Side-chain changes in a minibinder against the endonuclease VapC20

A tryptophan on a loop, the only one in the binding site, marked one end of the surface studied here. The target was the 23S rRNA-specific endonuclease VapC20 from Clostridia, or possibly one domain of it, and the binder was a helical minibinder of 63 residues. All structures and binding outcomes described here were computed, and none came from an assay.

Target sequence: MVARTPSKLFIDSAALIAIFSKNDQYHDIAVDYYSSLTKKTTLITTLLVISETYTWFRYHVNYRTAIEFLDVIQDSIASKWLNIIYPDPVLDTQAQVILRQFQDQKLSYVDAISFAVVENIKIKDVFGFDSHFRIKKTNVWPLGL

Starting binder sequence: QRRREENEIVIDILETLVVILRTQLEFIRNDGDSDEEDDDLAAALEKAIRRAEARVARLRREM

Backbone model:
């Protein structure tokens, strides 16, 4: 019993960029990790993560790639593979507390909403490459940060 | 030439997606504990694969 499959996995924008950008330094490991996921793991992200990822492709690649990313995400939502959280005022208030609490960290607003989600639904595992998620004592996969 | 390069990038995304979806579909089909939700998910994955492969074929014809 080396490791247990996570029951809930939060997906960060760095993971999505790594999967869908062949030039990303983490492309291969991100694809391998994402391919290994099954329905036994509930995949969760936020509208803000999707927005940040779209914007990255729009500015660093091109419009067609950014739209293709959205089409892929929409198919994943429609199949109930990916669960999208749409922030509400309660979540937003929690995120603003987080931003003020961790003033020494360069957290984006997207990060703060992600942290609030992770706390609210008790997610212990994150798919990403940013060590900032260790602030909330989550495991960061696939590198095990 | 820029259009050809853009098509290559989109093809790369779609082919990566197909690899992921086929791997996930294989896991569902090899899981001995299937149910109606598994059948629905498998059907959605198959549809997504077909759409991605058709898009790749179209883009390759334009190159």
């Amino acid at each position: 019993m080396v490791a247990r499959t996570p029951s809930k996995l939060f997906i960060d924008s760095a993971a999505l960029i790594a999967i869908f950008s062949k030039n990303d330094q983490y492309h291969d490991i991100a694809v391998d990790y994402y391919s290994s996921l099954t329905k036994k793991t509930t995949l969760i992200t936020t509208l803000l993560v999707i927005s940040e990822t779209y914007t990255w492709f729009r500015y660093h690649v091109n419009y067609r790639t950014a739209i293709e990313f959205l089409d892929v995400i929409q198919d994943s939502i429609a199949s109930k593979w990916l669960n999208i959280i749409y922030p509400d005022p309660v979540l937003d208030t929690q995120a603003q507390v987080i931003l003020r609490q961790f003033q020494d960290q360069k957290l984006s607003y997207v990060d703060a909403i992600s942290f609030a989600v992770v706390e609210n639904i008790k997610i212990k595992d994150v798919f990403g490459f940013d060590s900032h998620f260790r602030i909330k004592k989550t495991n960061v996969w696939p590198l095990g940060l | 030439q820029r259009r050809r390069e853009e098509n290559e990038i989109v093809i790369d995304i779609l082919e990566t997606l197909v690899v992921i979806l086929r791997t996930q579909l294989e896991f569902i089909r090899n899981d001995g504990d299937s149910d109606e939700e598994d059948d629905d998910l498998a059907a959605a994955l198959e549809k997504a694969i077909r759409r991605a492969e058709a898009r790749v074929a179209r883009l390759r014809r334009e190159m």

In the starting model, the binder's first helix ran from target N62 and R64, across a largely nonpolar stretch formed by target F20, V31, Y34 and V72, to target W81. Its second helix presented arginines to an acidic row of target residues, E68, D71 and D75. Each step changed one binder residue and was compared with the incumbent, the best design up to that point.

Predicted affinity for the E6→A variant went down. Binder E6, early in the first helix, had rested against target N62 and formed a salt bridge with target R64. Alanine has neither the reach nor the charge for those contacts, which probably accounted for the decline, although the variant could not be placed on the target with confidence. The starting design remained the incumbent.

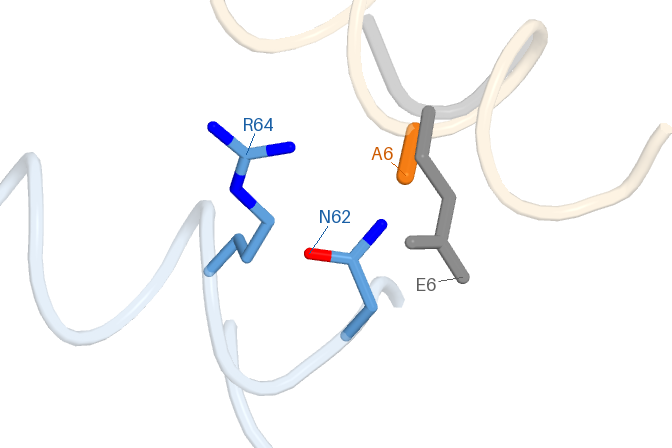
The E6→A change beside target N62 and R64, with the old side chain in gray, the new one in orange and target residues in blue. Only one of the repeated predictions is pictured each time, with dashes for its possible hydrogen bonds; the discussion ignores those that don't recur across predictions.

With F27→Y in place, the binder was predicted to hold the target about as before. Both rings, late in the first helix, lay against target S36 and T38, so the added hydroxyl appeared to be tolerated without contributing. Elsewhere, binder R55 lost its salt bridge to target D71 at no evident cost. The change was not kept.

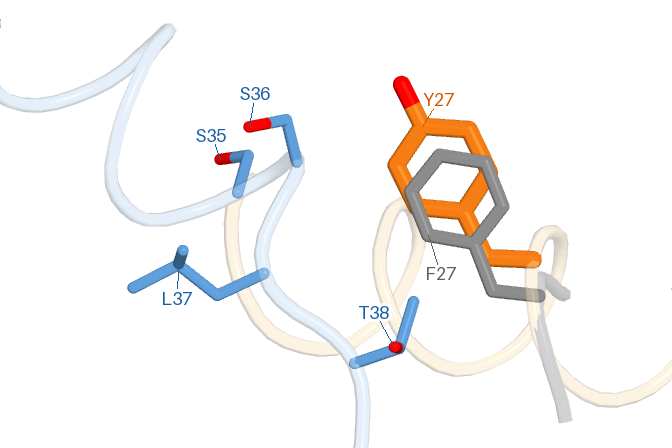
The F27→Y change with target S35, S36, L37 and T38.

When R3→Y was introduced into the incumbent, predicted binding was essentially unchanged. Binder R3, near the amino terminus, had placed its positive charge close to target R64. Tyrosine removed that pairing of like charges but only grazed R64, suggesting that the repulsion had mattered little. R3 was retained.

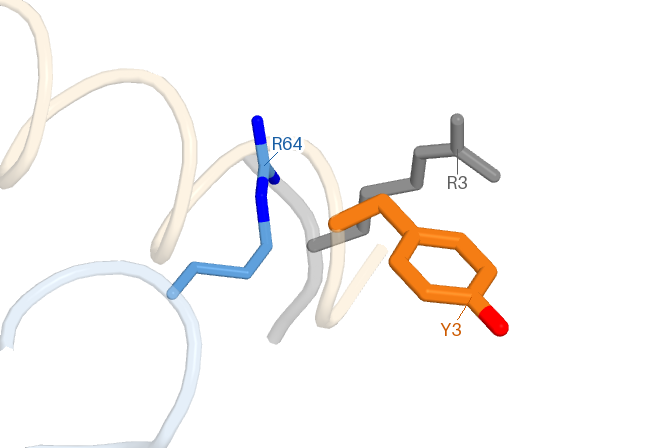
The R3→Y change with target R64.

L59→M seemed to diminish the computed affinity. Binder L59, near the end of the second helix, had made only glancing contact with target R64, and the methionine variant gave no reliable binding arrangement. So marginal a contact did not explain the loss. The leucine stayed.

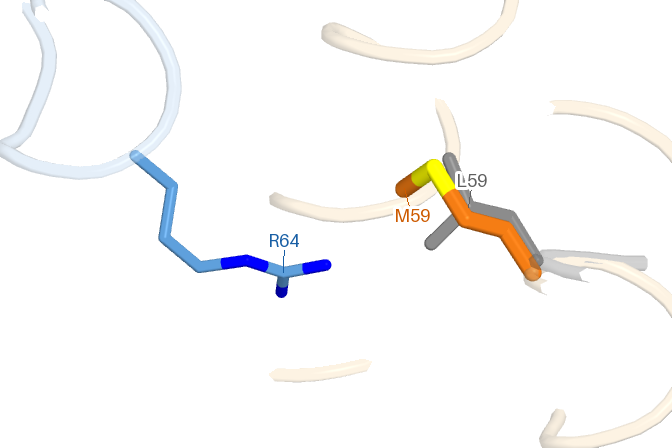
The L59→M change near target R64, with the variant laid onto the earlier design's pose.

Edited by V10→D, the binder was expected to bind less strongly. Binder V10, in the first helix, had nestled against target R64 and E68. The variant's position on the target was uncertain, but aspartate would have replaced a nonpolar contact with a negative charge beside E68, and it is also a poor helix former. Any attraction to R64 apparently failed to compensate, and the change was discarded.

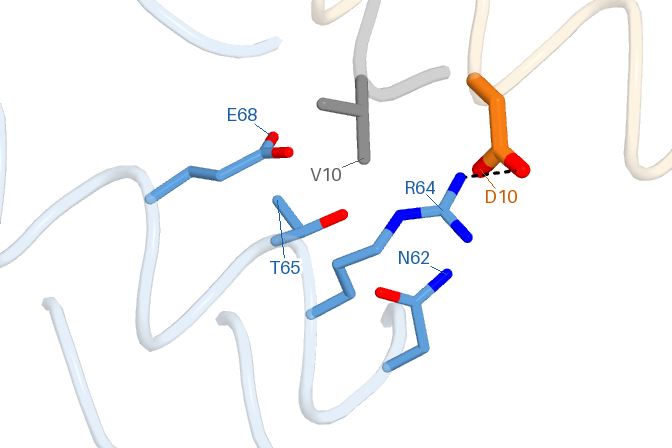
The V10→D change with target N62, R64, T65 and E68.

Predicted binding, given Q24→Y, dropped. Binder Q24, in the first helix, had hydrogen-bonded to the backbone of target Y34 while lying against target S35 and W81. No dependable complex emerged for the variant. A rigid, bulky ring was probably unable to reproduce the geometry of the glutamine amide, and Q24 was kept.

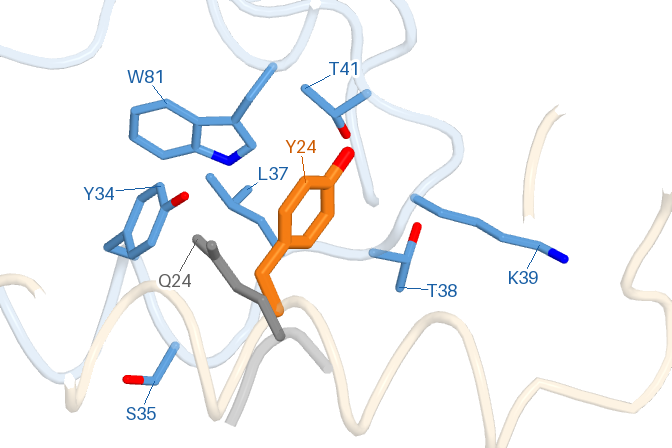
The Q24→Y change with target Y34, S35, L37, T38, K39, T41 and W81.

Predicted affinity for the L17→E variant stayed about the same. Binder L17, midway along the first helix, had touched target V72, and glutamate preserved that contact despite bringing its charge near target D75. Neighboring binder T16 shifted from target V31 to target I19. The glutamate's methylene groups may have stood in adequately for leucine, but with no gain the incumbent was left as it was.

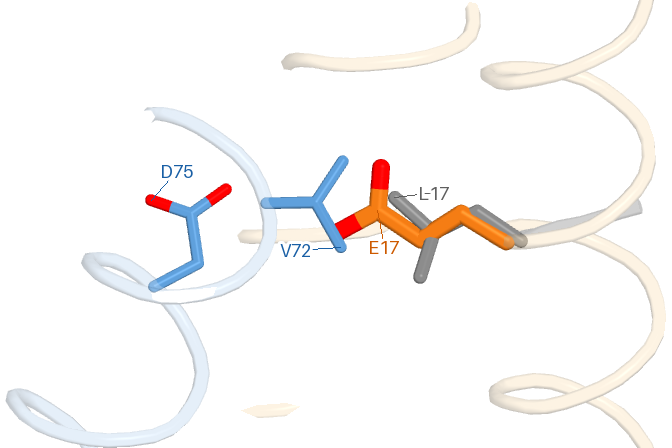
The L17→E change with target V72 and D75.

Once R51→Q was made, the binder was predicted to hold the target more loosely. Binder R51 had reached from the second helix to form a salt bridge with target D75. The variant could not be positioned reliably, but a shorter, neutral glutamine cannot supply that charge pair, which was the likely cause. The arginine remained.

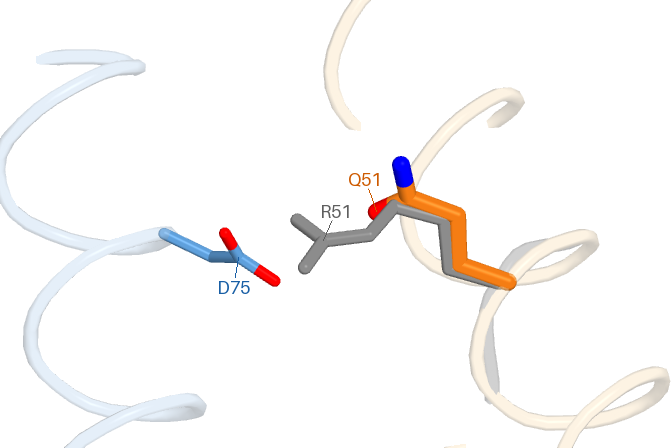
The R51→Q change near target D75, with the variant laid onto the earlier design's pose.

When Q24→L was introduced, modelled binding was weakened. Leucine is close to glutamine in size and might have suited target W81, but its side chain cannot hydrogen-bond to the backbone of target Y34. The placement of this variant was also unresolved. Together with the tyrosine result, this suggested that nonpolar contact was no substitute for the amide, and the starting design stood.

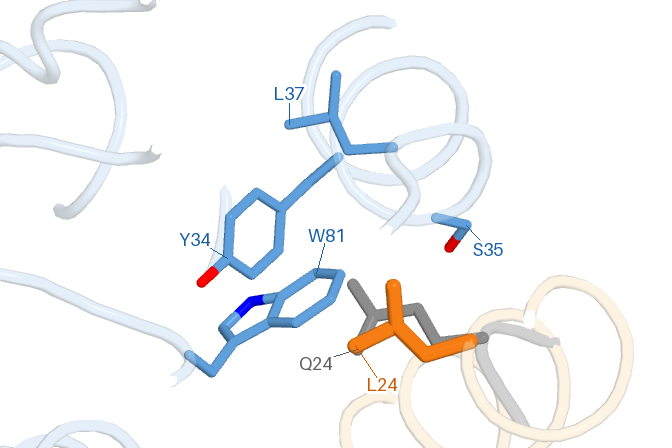
The Q24→L change near target Y34, S35, L37 and W81, with the variant laid onto the earlier design's pose.

R55→K appeared to enhance predicted affinity greatly. In the second helix, binder R55 had formed salt bridges with target E68 and D71, whereas lysine kept only the one to E68. The contacts therefore did not explain the gain, although the slimmer lysine may have fitted more easily against the acidic row while preserving the positive charge. This variant became the incumbent.

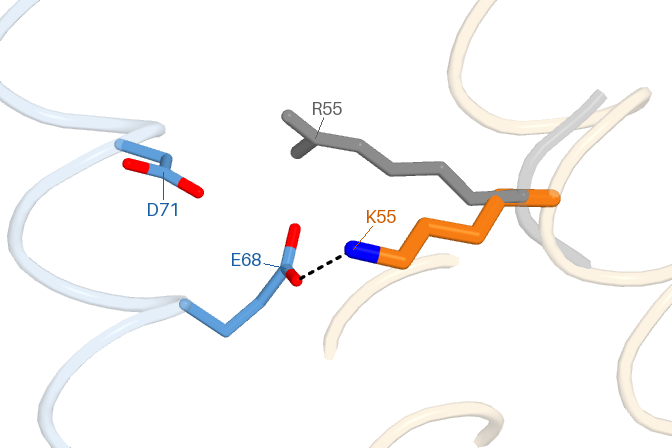
The R55→K change with target E68 and D71.

Edited by T23→I, the new incumbent was expected to bind far less strongly. Binder T23, in the first helix, had sat against target S35, and the isoleucine variant yielded no trustworthy arrangement. Isoleucine keeps the branched shape of threonine but trades its hydroxyl for a larger nonpolar group. That may have crowded the small, polar serine, and the change was rejected.

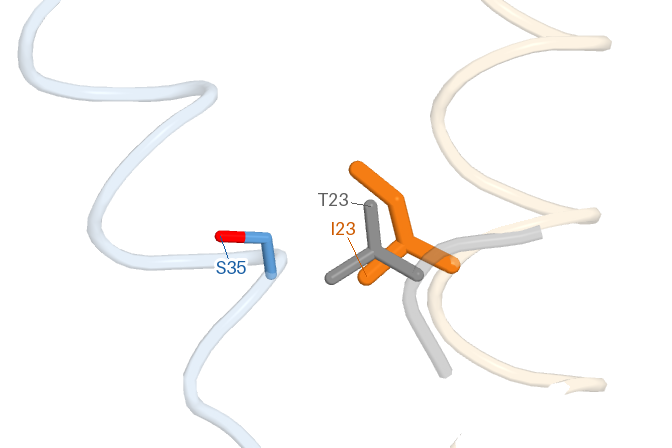
The T23→I change with target S35.

Computed binding, given I20→V, dropped sharply. Binder I20, in the first helix, had bridged target V31 and Y34. Valine, shorter by one carbon, still met Y34 but no longer reached V31. The size of the penalty suggested that this nonpolar patch needed to be filled completely, and I20 was retained.

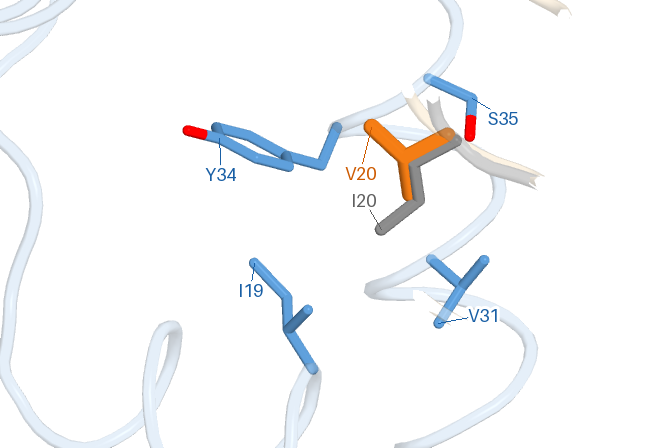
The I20→V change with target I19, V31, Y34 and S35.

Predicted affinity for the N7→Q variant went down. Binder N7, early in the first helix, had hydrogen-bonded to target R64, which the longer glutamine merely brushed. Binder E6 also lost its close contact and salt bridge with R64, and binder I9 lost contact with target T65. The extra methylene probably misplaced the amide and unsettled this end of the helix, so the change was not carried forward.

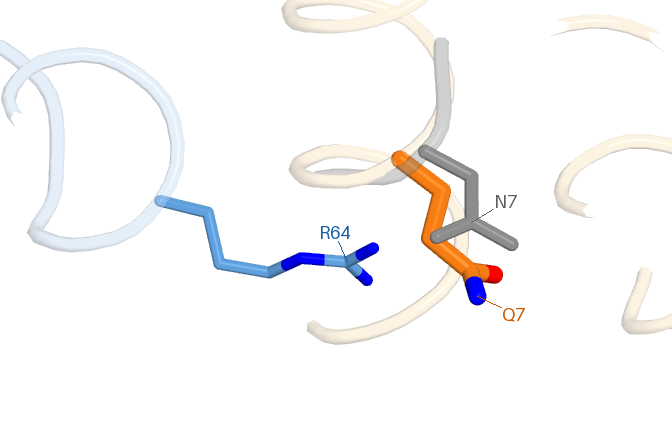
The N7→Q change with target R64.

With L17→S in place, the binder was predicted to hold the target more loosely. Serine still touched target V72, but binder Q24 lost its hydrogen bond to the target Y34 backbone and its contact with target S35. Binder A44 and A48 newly met target S79 and D75, respectively, hinting that the binder had shifted. Since glutamate had been tolerated here, the likelier problem was serine's small size or weaker helix propensity rather than its polarity. L17 stayed.

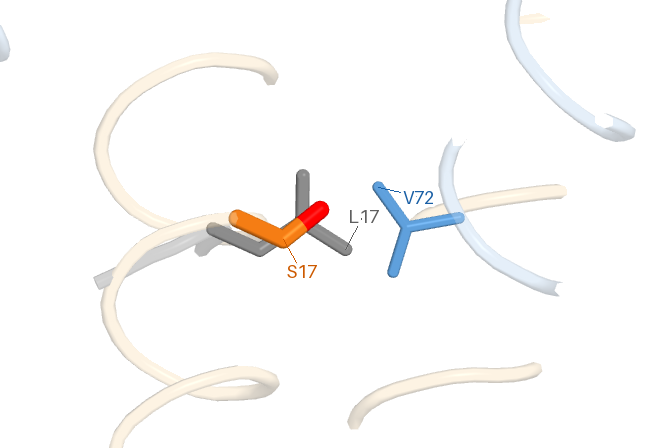
The L17→S change with target V72.

When K55→E was introduced, predicted binding was severely weakened. Binder K55 had paired with target E68, and the reversal would have set a carboxylate against the target's acidic row. No confident model of this complex was obtained. The results for arginine, lysine and glutamate together pointed to a need for positive charge at this position, and the incumbent kept its lysine.

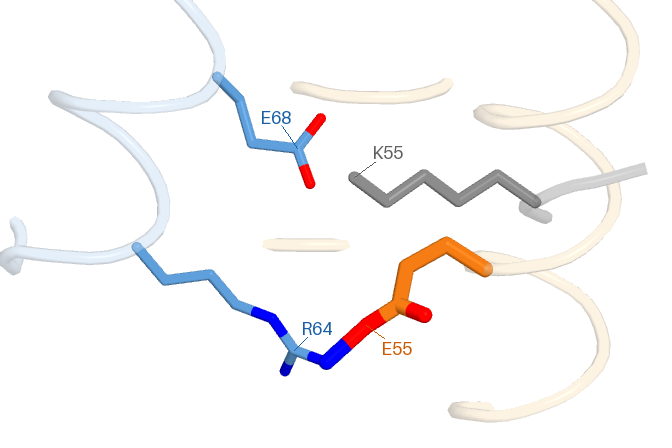
The K55→E change with target R64 and E68.

I13→F seemed to enhance the computed affinity markedly. Binder I13, in the first helix, had contacted target F20 and T65. Phenylalanine kept both and extended to target E68, F69 and V72, apparently filling a partly aromatic hollow that isoleucine had left underused. Binder L17, L41 and K55 also gained close contacts with target F20, K39 and E68, respectively. Binder E6 drew away from target N62 and R64, and binder I9 from target V61, but these losses were evidently outweighed. The variant, carrying R55→K + I13→F, became the incumbent.

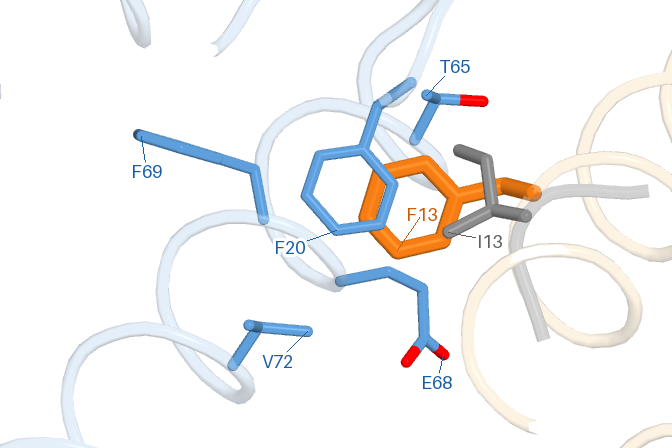
The I13→F change with target F20, T65, E68, F69 and V72.

Edited by Q24→E, that incumbent was expected to bind much less strongly. Glutamate stayed against target W81 but lost the hydrogen bond to the target Y34 backbone and the contact with target S35. A salt bridge gained between binder D38 and target K39 did not compensate. Glutamate has nearly the shape of glutamine but lacks its amide hydrogens, so all the replacements at this position were consistent with a need for a precisely placed hydrogen-bond donor. Q24 was retained.

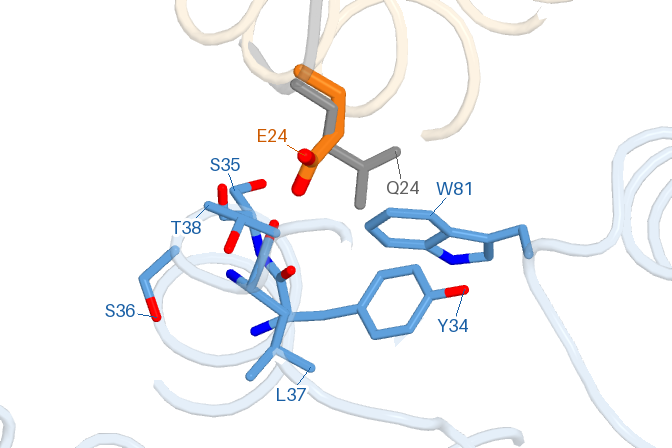
The Q24→E change with target Y34, S35, S36, L37, T38 and W81.

Predicted binding, given I20→E, fell steeply. The change put a charged group where binder I20 had covered target V31 and Y34, and the variant could not be located on the target with any certainty. Burying a carboxylate there would probably be costly, and, like valine, glutamate presumably failed to provide the full nonpolar surface of isoleucine. The incumbent was unchanged.

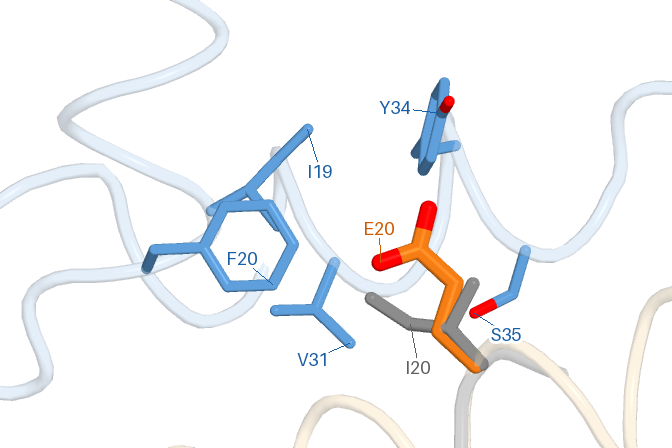
The I20→E change near target I19, F20, V31, Y34 and S35, with the variant laid onto the earlier design's pose.

The best design overall carried R55→K + I13→F and was predicted to bind far better than the starting design, with a confidently modelled interface. In that model, binder K55 formed salt bridges with both target E68 and D71, while binder D12 and E37 paired with target K22 and K39, respectively.

Final binder sequence: QRRREENEIVIDFLETLVVILRTQLEFIRNDGDSDEEDDDLAAALEKAIRRAEAKVARLRREM

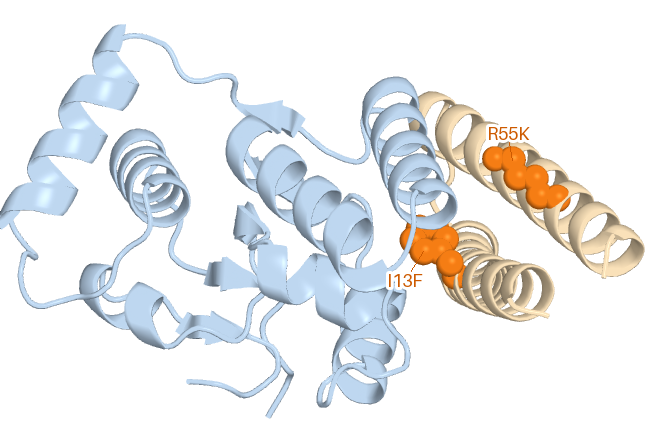
The whole final complex, with the target in pale blue, the binder in pale orange and the side chains that differ from the start as orange spheres.

Taken together, the predictions favored a well-filled nonpolar center along the binder's first helix: phenylalanine at position 13 against target F20, F69 and V72, isoleucine at 20 spanning target V31 and Y34, and a side chain larger than serine at 17. Toward target W81, they favored glutamine at binder position 24 for its bond to the target backbone and threonine at 23, while either aromatic ring served at 27. Along the target's acidic row, they favored positive charge, with arginine at binder position 51 and lysine at 55. Near target R64, binder E6, N7, V10 and L59 each fared better than the replacement tried, although E6 and N7 were no longer prominent in the final interface, and position 3 appeared indifferent. The changes to avoid, according to the predictions, were acidic residues at binder positions 10, 20, 24 and 55, shrinking the side chain at 20, adding nonpolar bulk at 23, and giving up the amide at 24 or the charge at 51.